# Side-chain substitutions in a minibinder against a Listeria YpoC-like protein

Target, a YpoC-like domain-containing protein from Listeria: MAEFKYAVELTHVDFPAPDVIAEEYDQESIYVSGLPFWQEQQFFTKGGGVLPWKNETDRACRKLAKHMTNLAESMEADLKVHKKPSPVTVRDALGIFLSILFWSNHRPVQLNNLMEQIKTLEIKPLNLEERLEYVLKRGNTFLGFRQLNELTLEQRKLIAKK

Starting binder: MRISRRFRREARRQLRALPNFDDEILEDLVEGIVFQVRLDIKNGASEDALENPRRYVEKLDPAAAEVLAR

Folding the sequences together gives this model.
């Protein structure tokens, strides 16, 4: 049995420890559906992972942005039939945004003091704090997801100007 | 800035007018529209946006423009 303790740095009411971490995922995986922050989990507990906030950051963020595009297509299809979004889809989208946000500032995601951490970020979207607060409070909603998608696109534009 | 009860009520009315409406997501959509209009005004949009939520409803469903024009 290979259960590991969920890193204290990733503890947040909106990101409960996932049920499926009984076995090690690929150390290099940038995206694991249902398990946001796999790289941070390795880093904070074992000192492992590929540290995408330091290494090949632009490539890692582009990979995550591609996954966000796929989630957005799925979410728009759900809205056309007036279906509430899947909690996993919204959680994956939130994880993608936070990873791109922090990694592009060359830092790992830290959730246990999230609002304090985002205050110190050099490159971030306009109105980030209240927009992210809305997403976290309104959880599993279509417009919460659209906000995450918009935030992600805005962050990528800011990085491209740098 | 506070978004009026009238704006919220009108947003609900417009959303309910759309075909195949699902009550389960109604309040989520209303609150999302309220958040977005407040944010837009904070960022420089005209307060005329507070008079009618229609353009925000139309962003959710492009077909709404035809239904709401009636």
């Amino acid at each position: 049995m290979a259960e590991f303790k969920y890193a204290v740095e990733l503890t947040h009411v909106d990101f409960p420890a996932p049920d499926v971490i009984a076995e090690e995922y690929d150390q290099e995986s940038i995206y694991v559906s249902g398990l946001p922050f796999w790289q941070e989990q390795q880093f904070f507990t074992k000192g492992g992972g590929v540290l995408p906030w330091k290494n090949e950051t632009d490539r890692a963020c582009r990979k995550l942005a591609k996954h966000m595009t796929n989630l957005a297509e799925s979410m728009e299809a759900d809205l056309k039939v007036h279906k509430k979004p899947s909690p996993v889809t919204v959680r994956d989208a939130l994880g993608i945004f936070l990873s791109i946000l922090f990694w592009s500032n060359h830092r790992p995601v830290q959730l246990n003091n999230l609002m304090e951490q985002i205050k110190t970020l050099e490159i971030k979207p306009l109105n980030l704090e209240e927009r992210l607060e809305y997403v976290l409070k309104r959880g599993n909603t279509f417009l919460g997801f659209r906000q995450l998608n918009e935030l992600t696109l805005e962050q990528r534009k800011l990085i491209a100007k740098k | 800035m506070r978004i009026s009860r009238r704006f919220r009520r009108e947003a609900r009315r417009q959303l309910r007018a759309l075909p195949n409406f699902d009550d389960e997501i109604l309040e989520d959509l209303v609150e999302g529209i309220v958040f977005q209009v407040r944010l837009d005004i904070k960022n420089g949009a005209s307060e005329d946006a507070l008079e009618n939520p229609r353009r925000y409803v139309e962003k959710l469903d492009p077909a709404a423009a035809e239904v709401l024009a009636r």

The site combines helical target residues, among them E130, R131, Y134, R138, L143 and R146, with the loop residues H82, K84, N127 and T141. The binder lays its second helix across this surface, flanked by contacts from the preceding loop and from helix 4. The binder has 70 residues, so any higher number below belongs to the target.

All structures and effects described here are computed, and none has been confirmed by experiment. Each mutant is made from and compared with the template, the best design up to that point.

## F35V + E51D + K59Q + L60V

The likely result of F35V + E51D + K59Q + L60V is a large loss in predicted affinity. In the template, the ring of F35 lies against target E130, R131 and Y134, while L60 meets L143. K59 bonds to R146 through its backbone, and E51 has no lasting contact. The mutant cannot be placed reliably on the target. Valine may be too short to replace the ring, but no substitution is isolated.

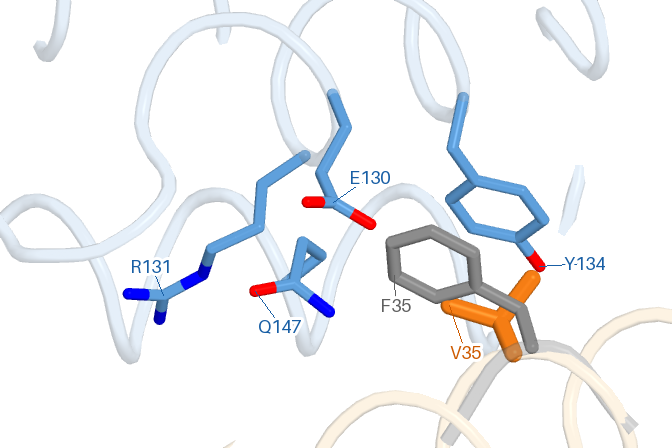
F35V laid onto the template's pose near target E130, R131 and Y134, with the old side chain gray, the new one orange and target residues blue. Only one of the repeated predictions is pictured each time, with dashes for its possible hydrogen bonds; the text follows the consensus of the predictions, so the two can differ.

## E27K + E31N + F35L + L60V

Introducing E27K + E31N + F35L + L60V sharply lowers predicted affinity and leaves the binding mode unresolved. Binder E31 rests against target R138, and E27 grazes it. Neutralizing one acid and reversing the other plausibly makes helix 2 less attractive to that arginine. The mutant also gives up the ring at 35 and shortens residue 60, so charge need not be the whole explanation.

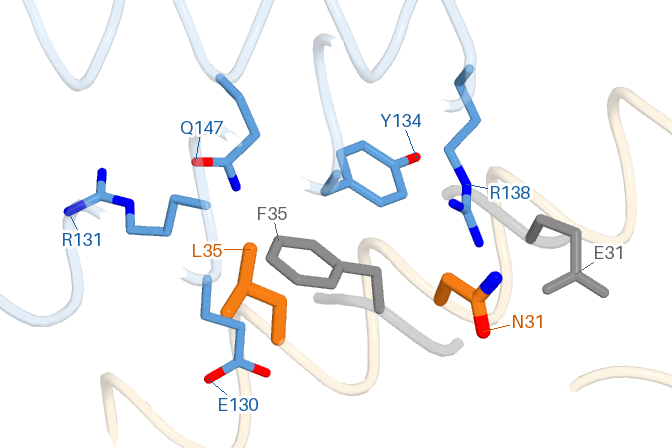
F35L and E31N with target E130, R131, Y134 and R138.

## D28F

Of the template and D28F, the template is predicted to be much the better binder. Its D28 forms salt bridges with both target K84 and R138 and sits against T141. With phenylalanine there, no dependable complex emerges. This single substitution suggests that the gap between the two basic side chains calls for a compact negative group, which a bulky, uncharged ring cannot supply.

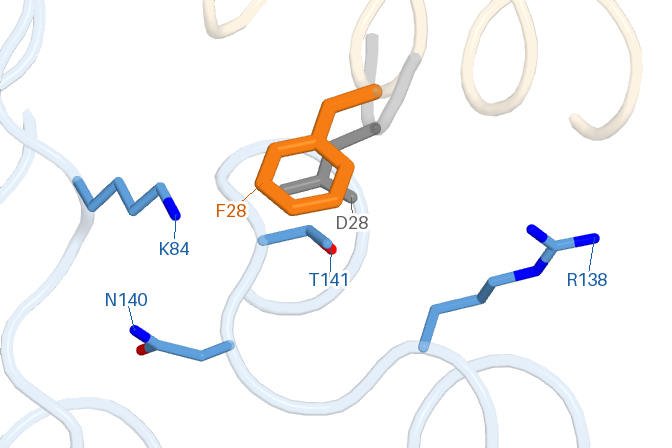
D28F with target K84, R138 and T141.

## N20R + K42A + N43S + K59R

N20R + K42A + N43S + K59R amounts to a major downgrade in predicted binding, with no settled pose. At the end of helix 2, binder K42 pairs with target E130 and N43 hydrogen-bonds to N127. Alanine cannot form the salt bridge, and serine may fall short of its partner. N20 and K59 bond to H82 and R146 through the backbone, so the effect of the arginines is harder to infer.

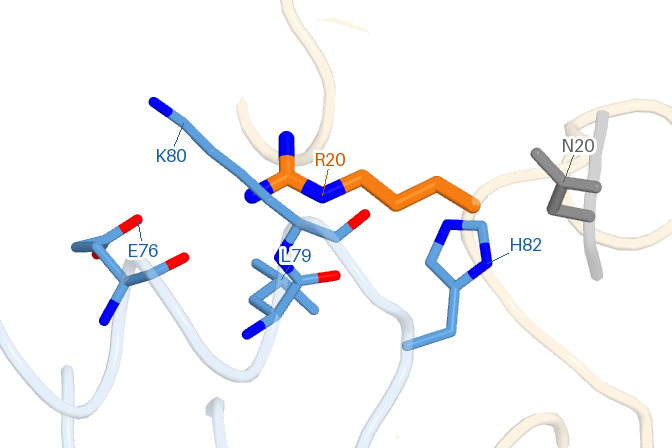
N20R laid onto the template's pose near target L79 and H82.

## G32A

For G32A, predicted binding deteriorates severely. Binder G32, in the middle of helix 2, only brushes target Y134 and L143, yet one added methyl group leaves the complex without a reliable arrangement. Alanine ordinarily stabilizes a helix better than glycine, so the likelier cause is crowding. The absence of a side chain may be what lets the helix approach the target closely.

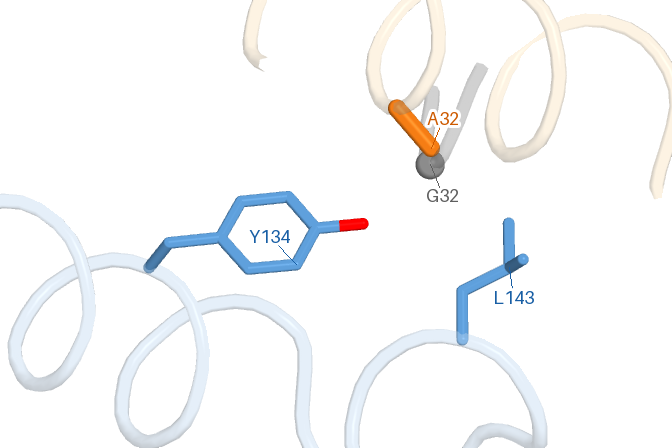
G32A with target Y134 and L143.

## P19R + F35Y + Q36R + N43H

P19R + F35Y + Q36R + N43H probably brings a steep loss in predicted affinity, and its position on the target is uncertain. Binder P19 lies at the edge of target H82, and Q36 lightly touches Q147 and E150. Arginine could in principle pair with E150, but no benefit appears. The hydroxyl added to the closely packed ring at 35, or replacement of the amide bonded to N127, could each be costly.

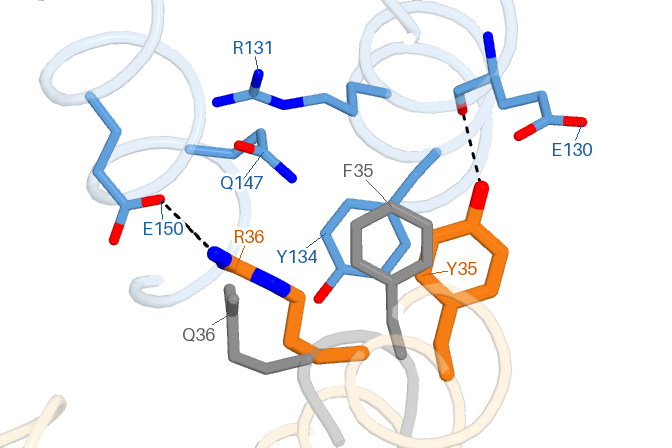
F35Y and Q36R with target E130, R131, Y134, Q147 and E150.

## D22R + I25R + K42E + N43K

Introducing D22R + I25R + K42E + N43K greatly reduces predicted affinity, and no convincing pose remains. K42E places an acid where the binder had a salt bridge to target E130, while N43K replaces the partner of N127. At the other end, I25 had leaned on H82 and K84, and D22 had skimmed H82. Arginines there bring positive charge toward K84, so repulsion at both ends is a reasonable inference.

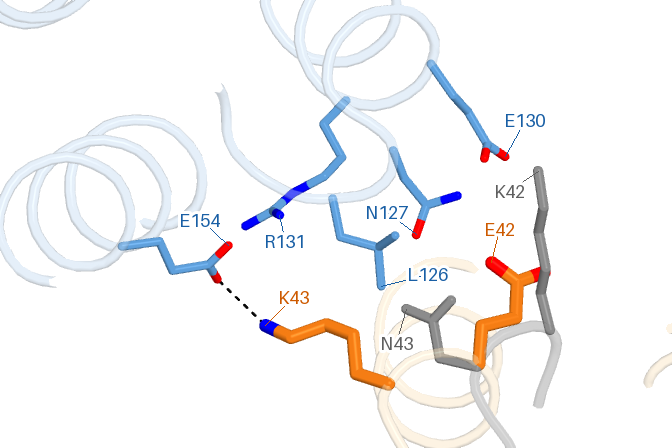
N43K and K42E with target N127, E130 and R131.

## E24H + D28L + R38L + K42P

Between the template and E24H + D28L + R38L + K42P, the prediction strongly favors the template, and the mutant has no well-defined placement. The side chains that bridged to target K84, R138 and E130 are gone, and proline may also distort helix 2. Binder E24 had only marginal contact with K84, and R38 no steady partner. The result agrees with a need for acid at 28 without separately demonstrating it.

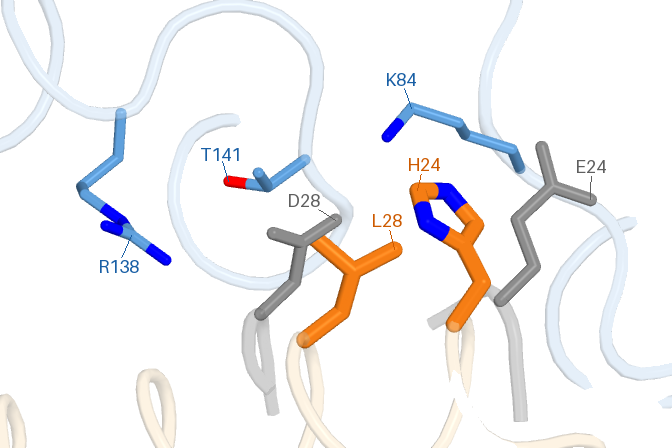
D28L and E24H laid onto the template's pose near target K84, R138 and T141.

## L39Y

L39Y is a severe downgrade in predicted binding. Binder L39, one helical turn beyond F35, nestles against target N127, E130 and R131. Although these residues are polar, the carbon portions of their side chains can offer leucine a nonpolar surface. The tyrosine mutant finds no reliable pose, perhaps because its long, rigid ring does not fit that surface.

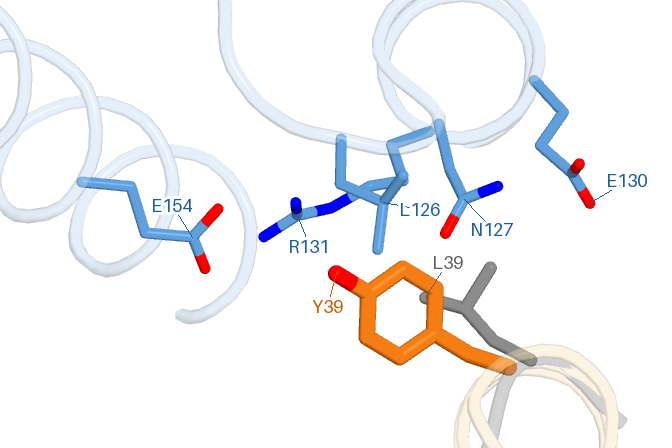
L39Y laid onto the template's pose near target N127, E130 and R131.

## I25F + F35Y + L39F + L60A

For I25F + F35Y + L39F + L60A, predicted binding weakens drastically and the pose becomes indeterminate. Three binder side chains along helix 2 grow: residue 25 beside target H82 and K84, and residues 35 and 39 beside E130 and R131. Meanwhile, alanine at 60 offers little to L143. Crowding and lost packing are both possible, and their shares cannot be separated.

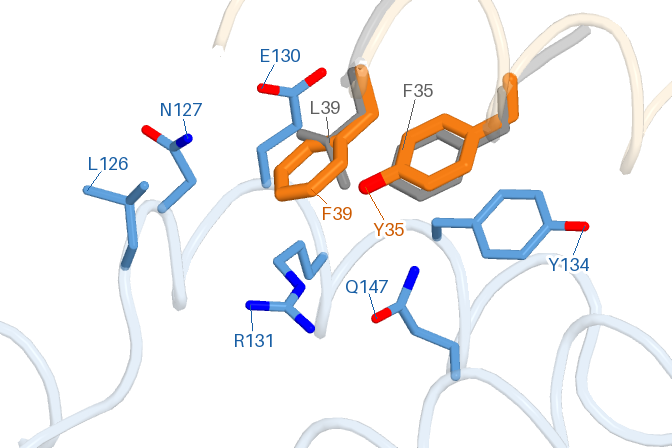
F35Y and L39F with target N127, E130, R131 and Y134.

## I3V + R16E + N20H + I25T

I3V + R16E + N20H + I25T probably makes no real difference to predicted affinity. Binder positions 3 and 16 have no steady target contact before or after. H20 only grazes target H82, where N20 had a backbone hydrogen bond, and T25 rests on F142, where I25 met H82 and K84. The backbone of L60 gains a hydrogen bond to R146. These shifts may offset one another, and the template is retained.

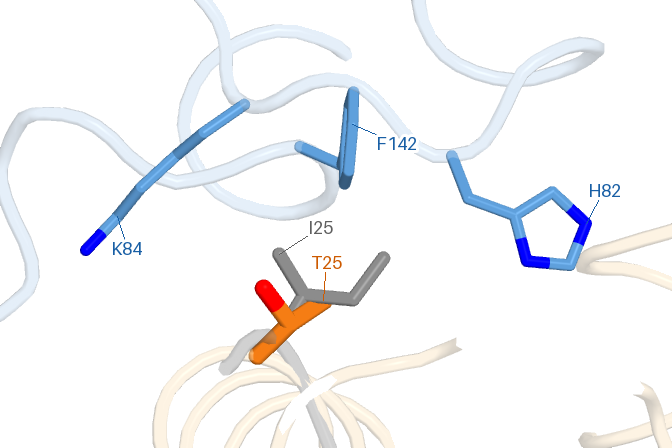
I25T with target H82, K84 and F142.

## F35Y + L39N + N43T + L60S

Introducing F35Y + L39N + N43T + L60S lowers predicted affinity substantially, leaving no trustworthy pose. Binder residues 35 and 39, which cover target E130 and R131, become more polar, as does residue 60 beside L143. Threonine also replaces the amide bonded to N127. Burying polar groups without suitable partners is unfavorable, which may contribute here.

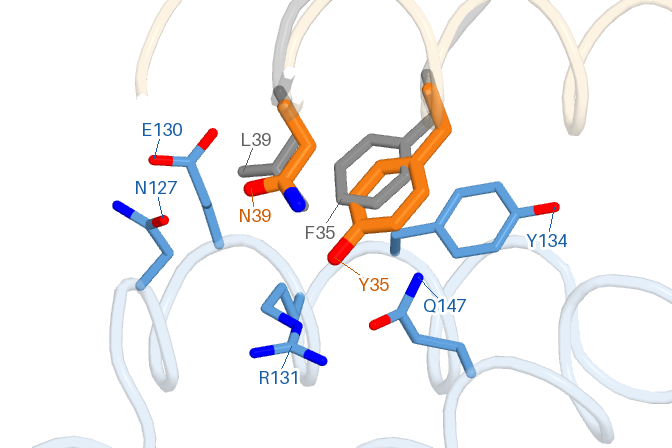
F35Y and L39N laid onto the template's pose near target N127, E130, R131 and Y134.

## E27G + L29V + F35I + L39M

Of the template and E27G + L29V + F35I + L39M, the template is by far the stronger predicted binder, and the mutant's placement is unresolved. The binder stays hydrophobic at 29, facing target L143, and at 35 and 39, facing E130 and R131, which hints that shape matters too. However, glycine replaces an acid near R138, and glycine, valine and isoleucine may together weaken the helix.

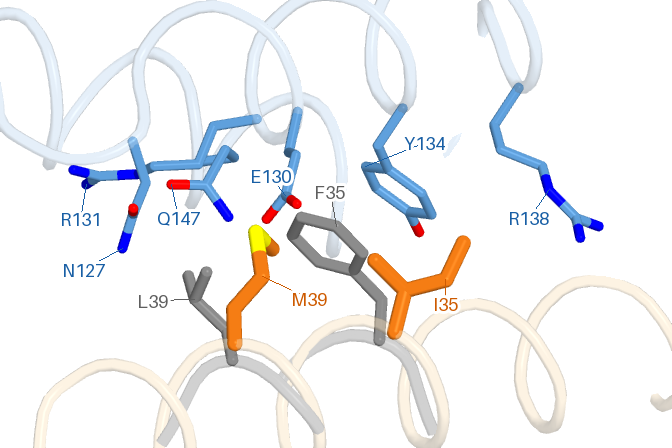
L39M and F35I with target N127, E130, R131 and Y134.

## L39D

L39D represents a large downgrade in predicted binding, with no secure pose. Aspartate might seem a partner for target R131, but it also lies near E130 and removes the leucine surface that covered both residues and N127. Together with L39Y, this suggests that binder position 39 needs a nonpolar side chain of about leucine's shape.

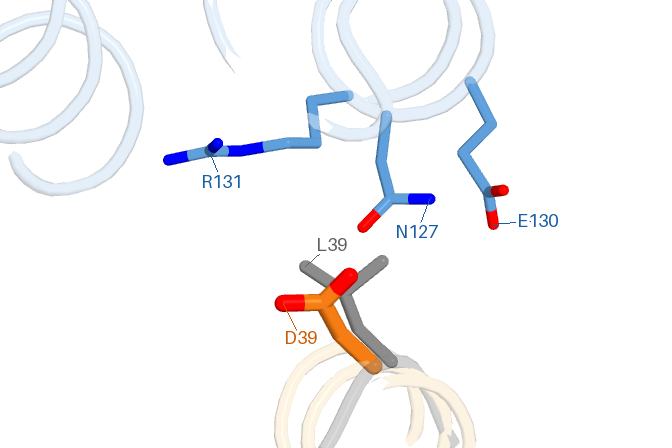
L39D laid onto the template's pose near target N127, E130 and R131.

## F21Q + D22Y + N43W + L60M

For F21Q + D22Y + N43W + L60M, predicted binding falls steeply, and the complex has no clear geometry. Binder F21 and D22 had only slight contact with target H82, while methionine lengthens the side chain facing L143. Tryptophan is far larger than the asparagine bonded to N127 and is one plausible cause, though the contacts cannot single it out.

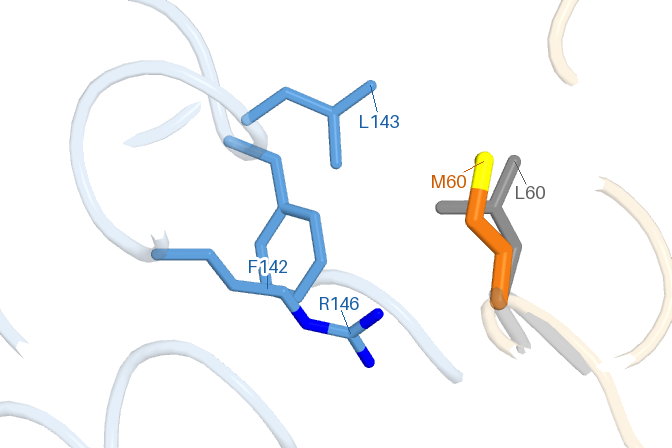
L60M laid onto the template's pose near target F142, L143 and R146.

## L60V

L60V probably yields a gain in predicted affinity, and the mutant becomes the template. Binder V60 keeps leucine's contact with target L143 and adds a backbone hydrogen bond to R146. The shorter side chain may let helix 4 settle closer while remaining nonpolar. The bond alone is an incomplete explanation, since it also appears in the neutral mutant containing I25T. The earlier losses involving L60V presumably arise from the substitutions accompanying it.

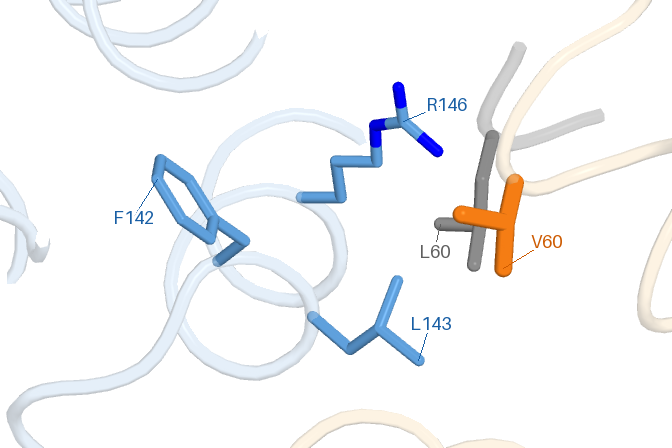
L60V with target F142, L143 and R146.

## N20R + F21Y + L29R + V60P

Introducing N20R + F21Y + L29R + V60P into the new template sharply reduces predicted affinity, and no reliable pose is found. Binder F21 now lies against target L79 and H82, beside the backbone bond from N20, and both positions are altered. L29R puts a charge against hydrophobic L143, while proline constrains the backbone that bonds to R146. Any of these could contribute.

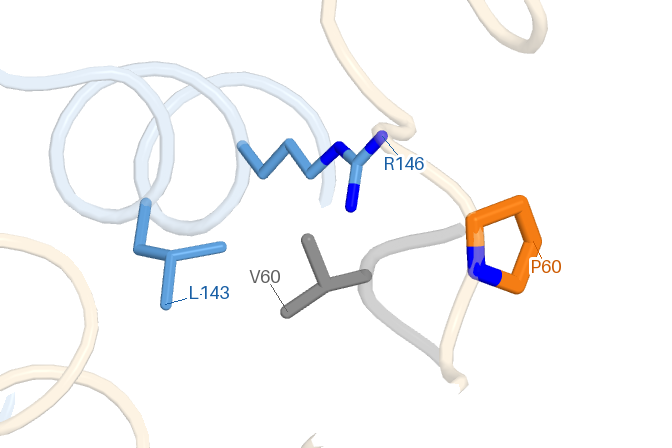
V60P laid onto the template's pose near target L143 and R146.

## N20H + E31D + K59R + A69P

Of the template and N20H + E31D + K59R + A69P, the mutant is the better predicted binder, and all four substitutions are carried forward. Binder D31 still rests against target R138 and now forms a salt bridge with it, suggesting that the shorter acid positions its charge better. H20 exchanges a backbone hydrogen bond for packing against H82. R59 retains the backbone bond to R146, and residue 69 still has no steady contact. The new salt bridge is an attractive explanation, but E31D is not tested alone.

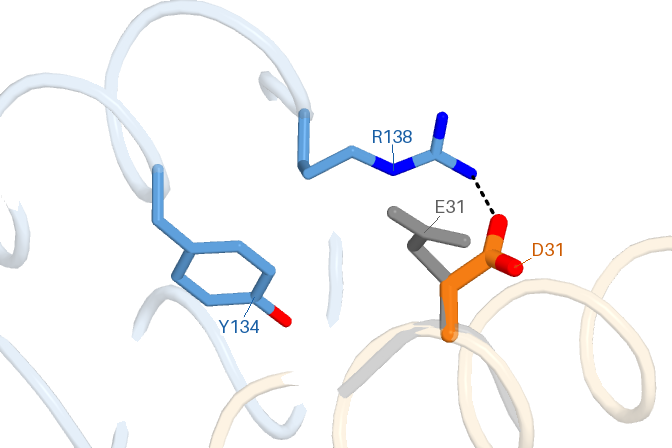
E31D with target Y134 and R138.

## The final design

The best design overall carries N20H + E31D + K59R + L60V + A69P. It has a confidently modelled interface and is predicted to bind far better than the starting design.

Final binder: MRISRRFRREARRQLRALPHFDDEILEDLVDGIVFQVRLDIKNGASEDALENPRRYVERVDPAAAEVLPR

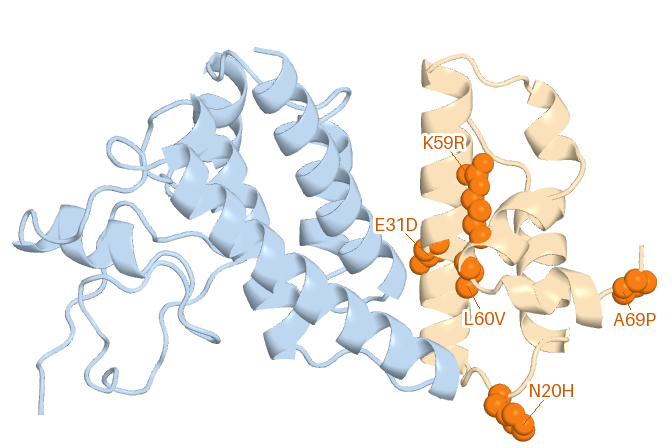
The whole final complex, with the target pale blue, the binder pale orange and side chains that differ from the start as orange spheres.

## What the target wants from a binder

The predictions favor an acidic stretch of helix 2 facing target K84 and R138. Binder D28 bridges both, with E24 and D31 each adding a salt bridge. Further along, they favor glycine at 32, presumably for clearance, and F35 and L39 as nonpolar packing over the region around R131. Single substitutions support the choices at 28, 32 and 39, whereas the case for F35 rests on combined mutants.

Polar contacts complete this face, with binder Q36 bonded to target Q147, K42 paired with E130 and N43 bonded to N127, although none is tested alone. On the flanks, the models favor H20 and F21 packing around H82, and the nonpolar L29 and V60 against L143. Valine is preferred to leucine at 60, and the backbone at 59 and 60 engages R146.

The predictions argue against replacing the acid at 28 with a hydrophobic group, adding even a methyl at 32, or placing a large ring or an acid at 39. Less directly, they discourage positive charge near target K84 and R138, negative charge opposite E130, and polar groups against L143.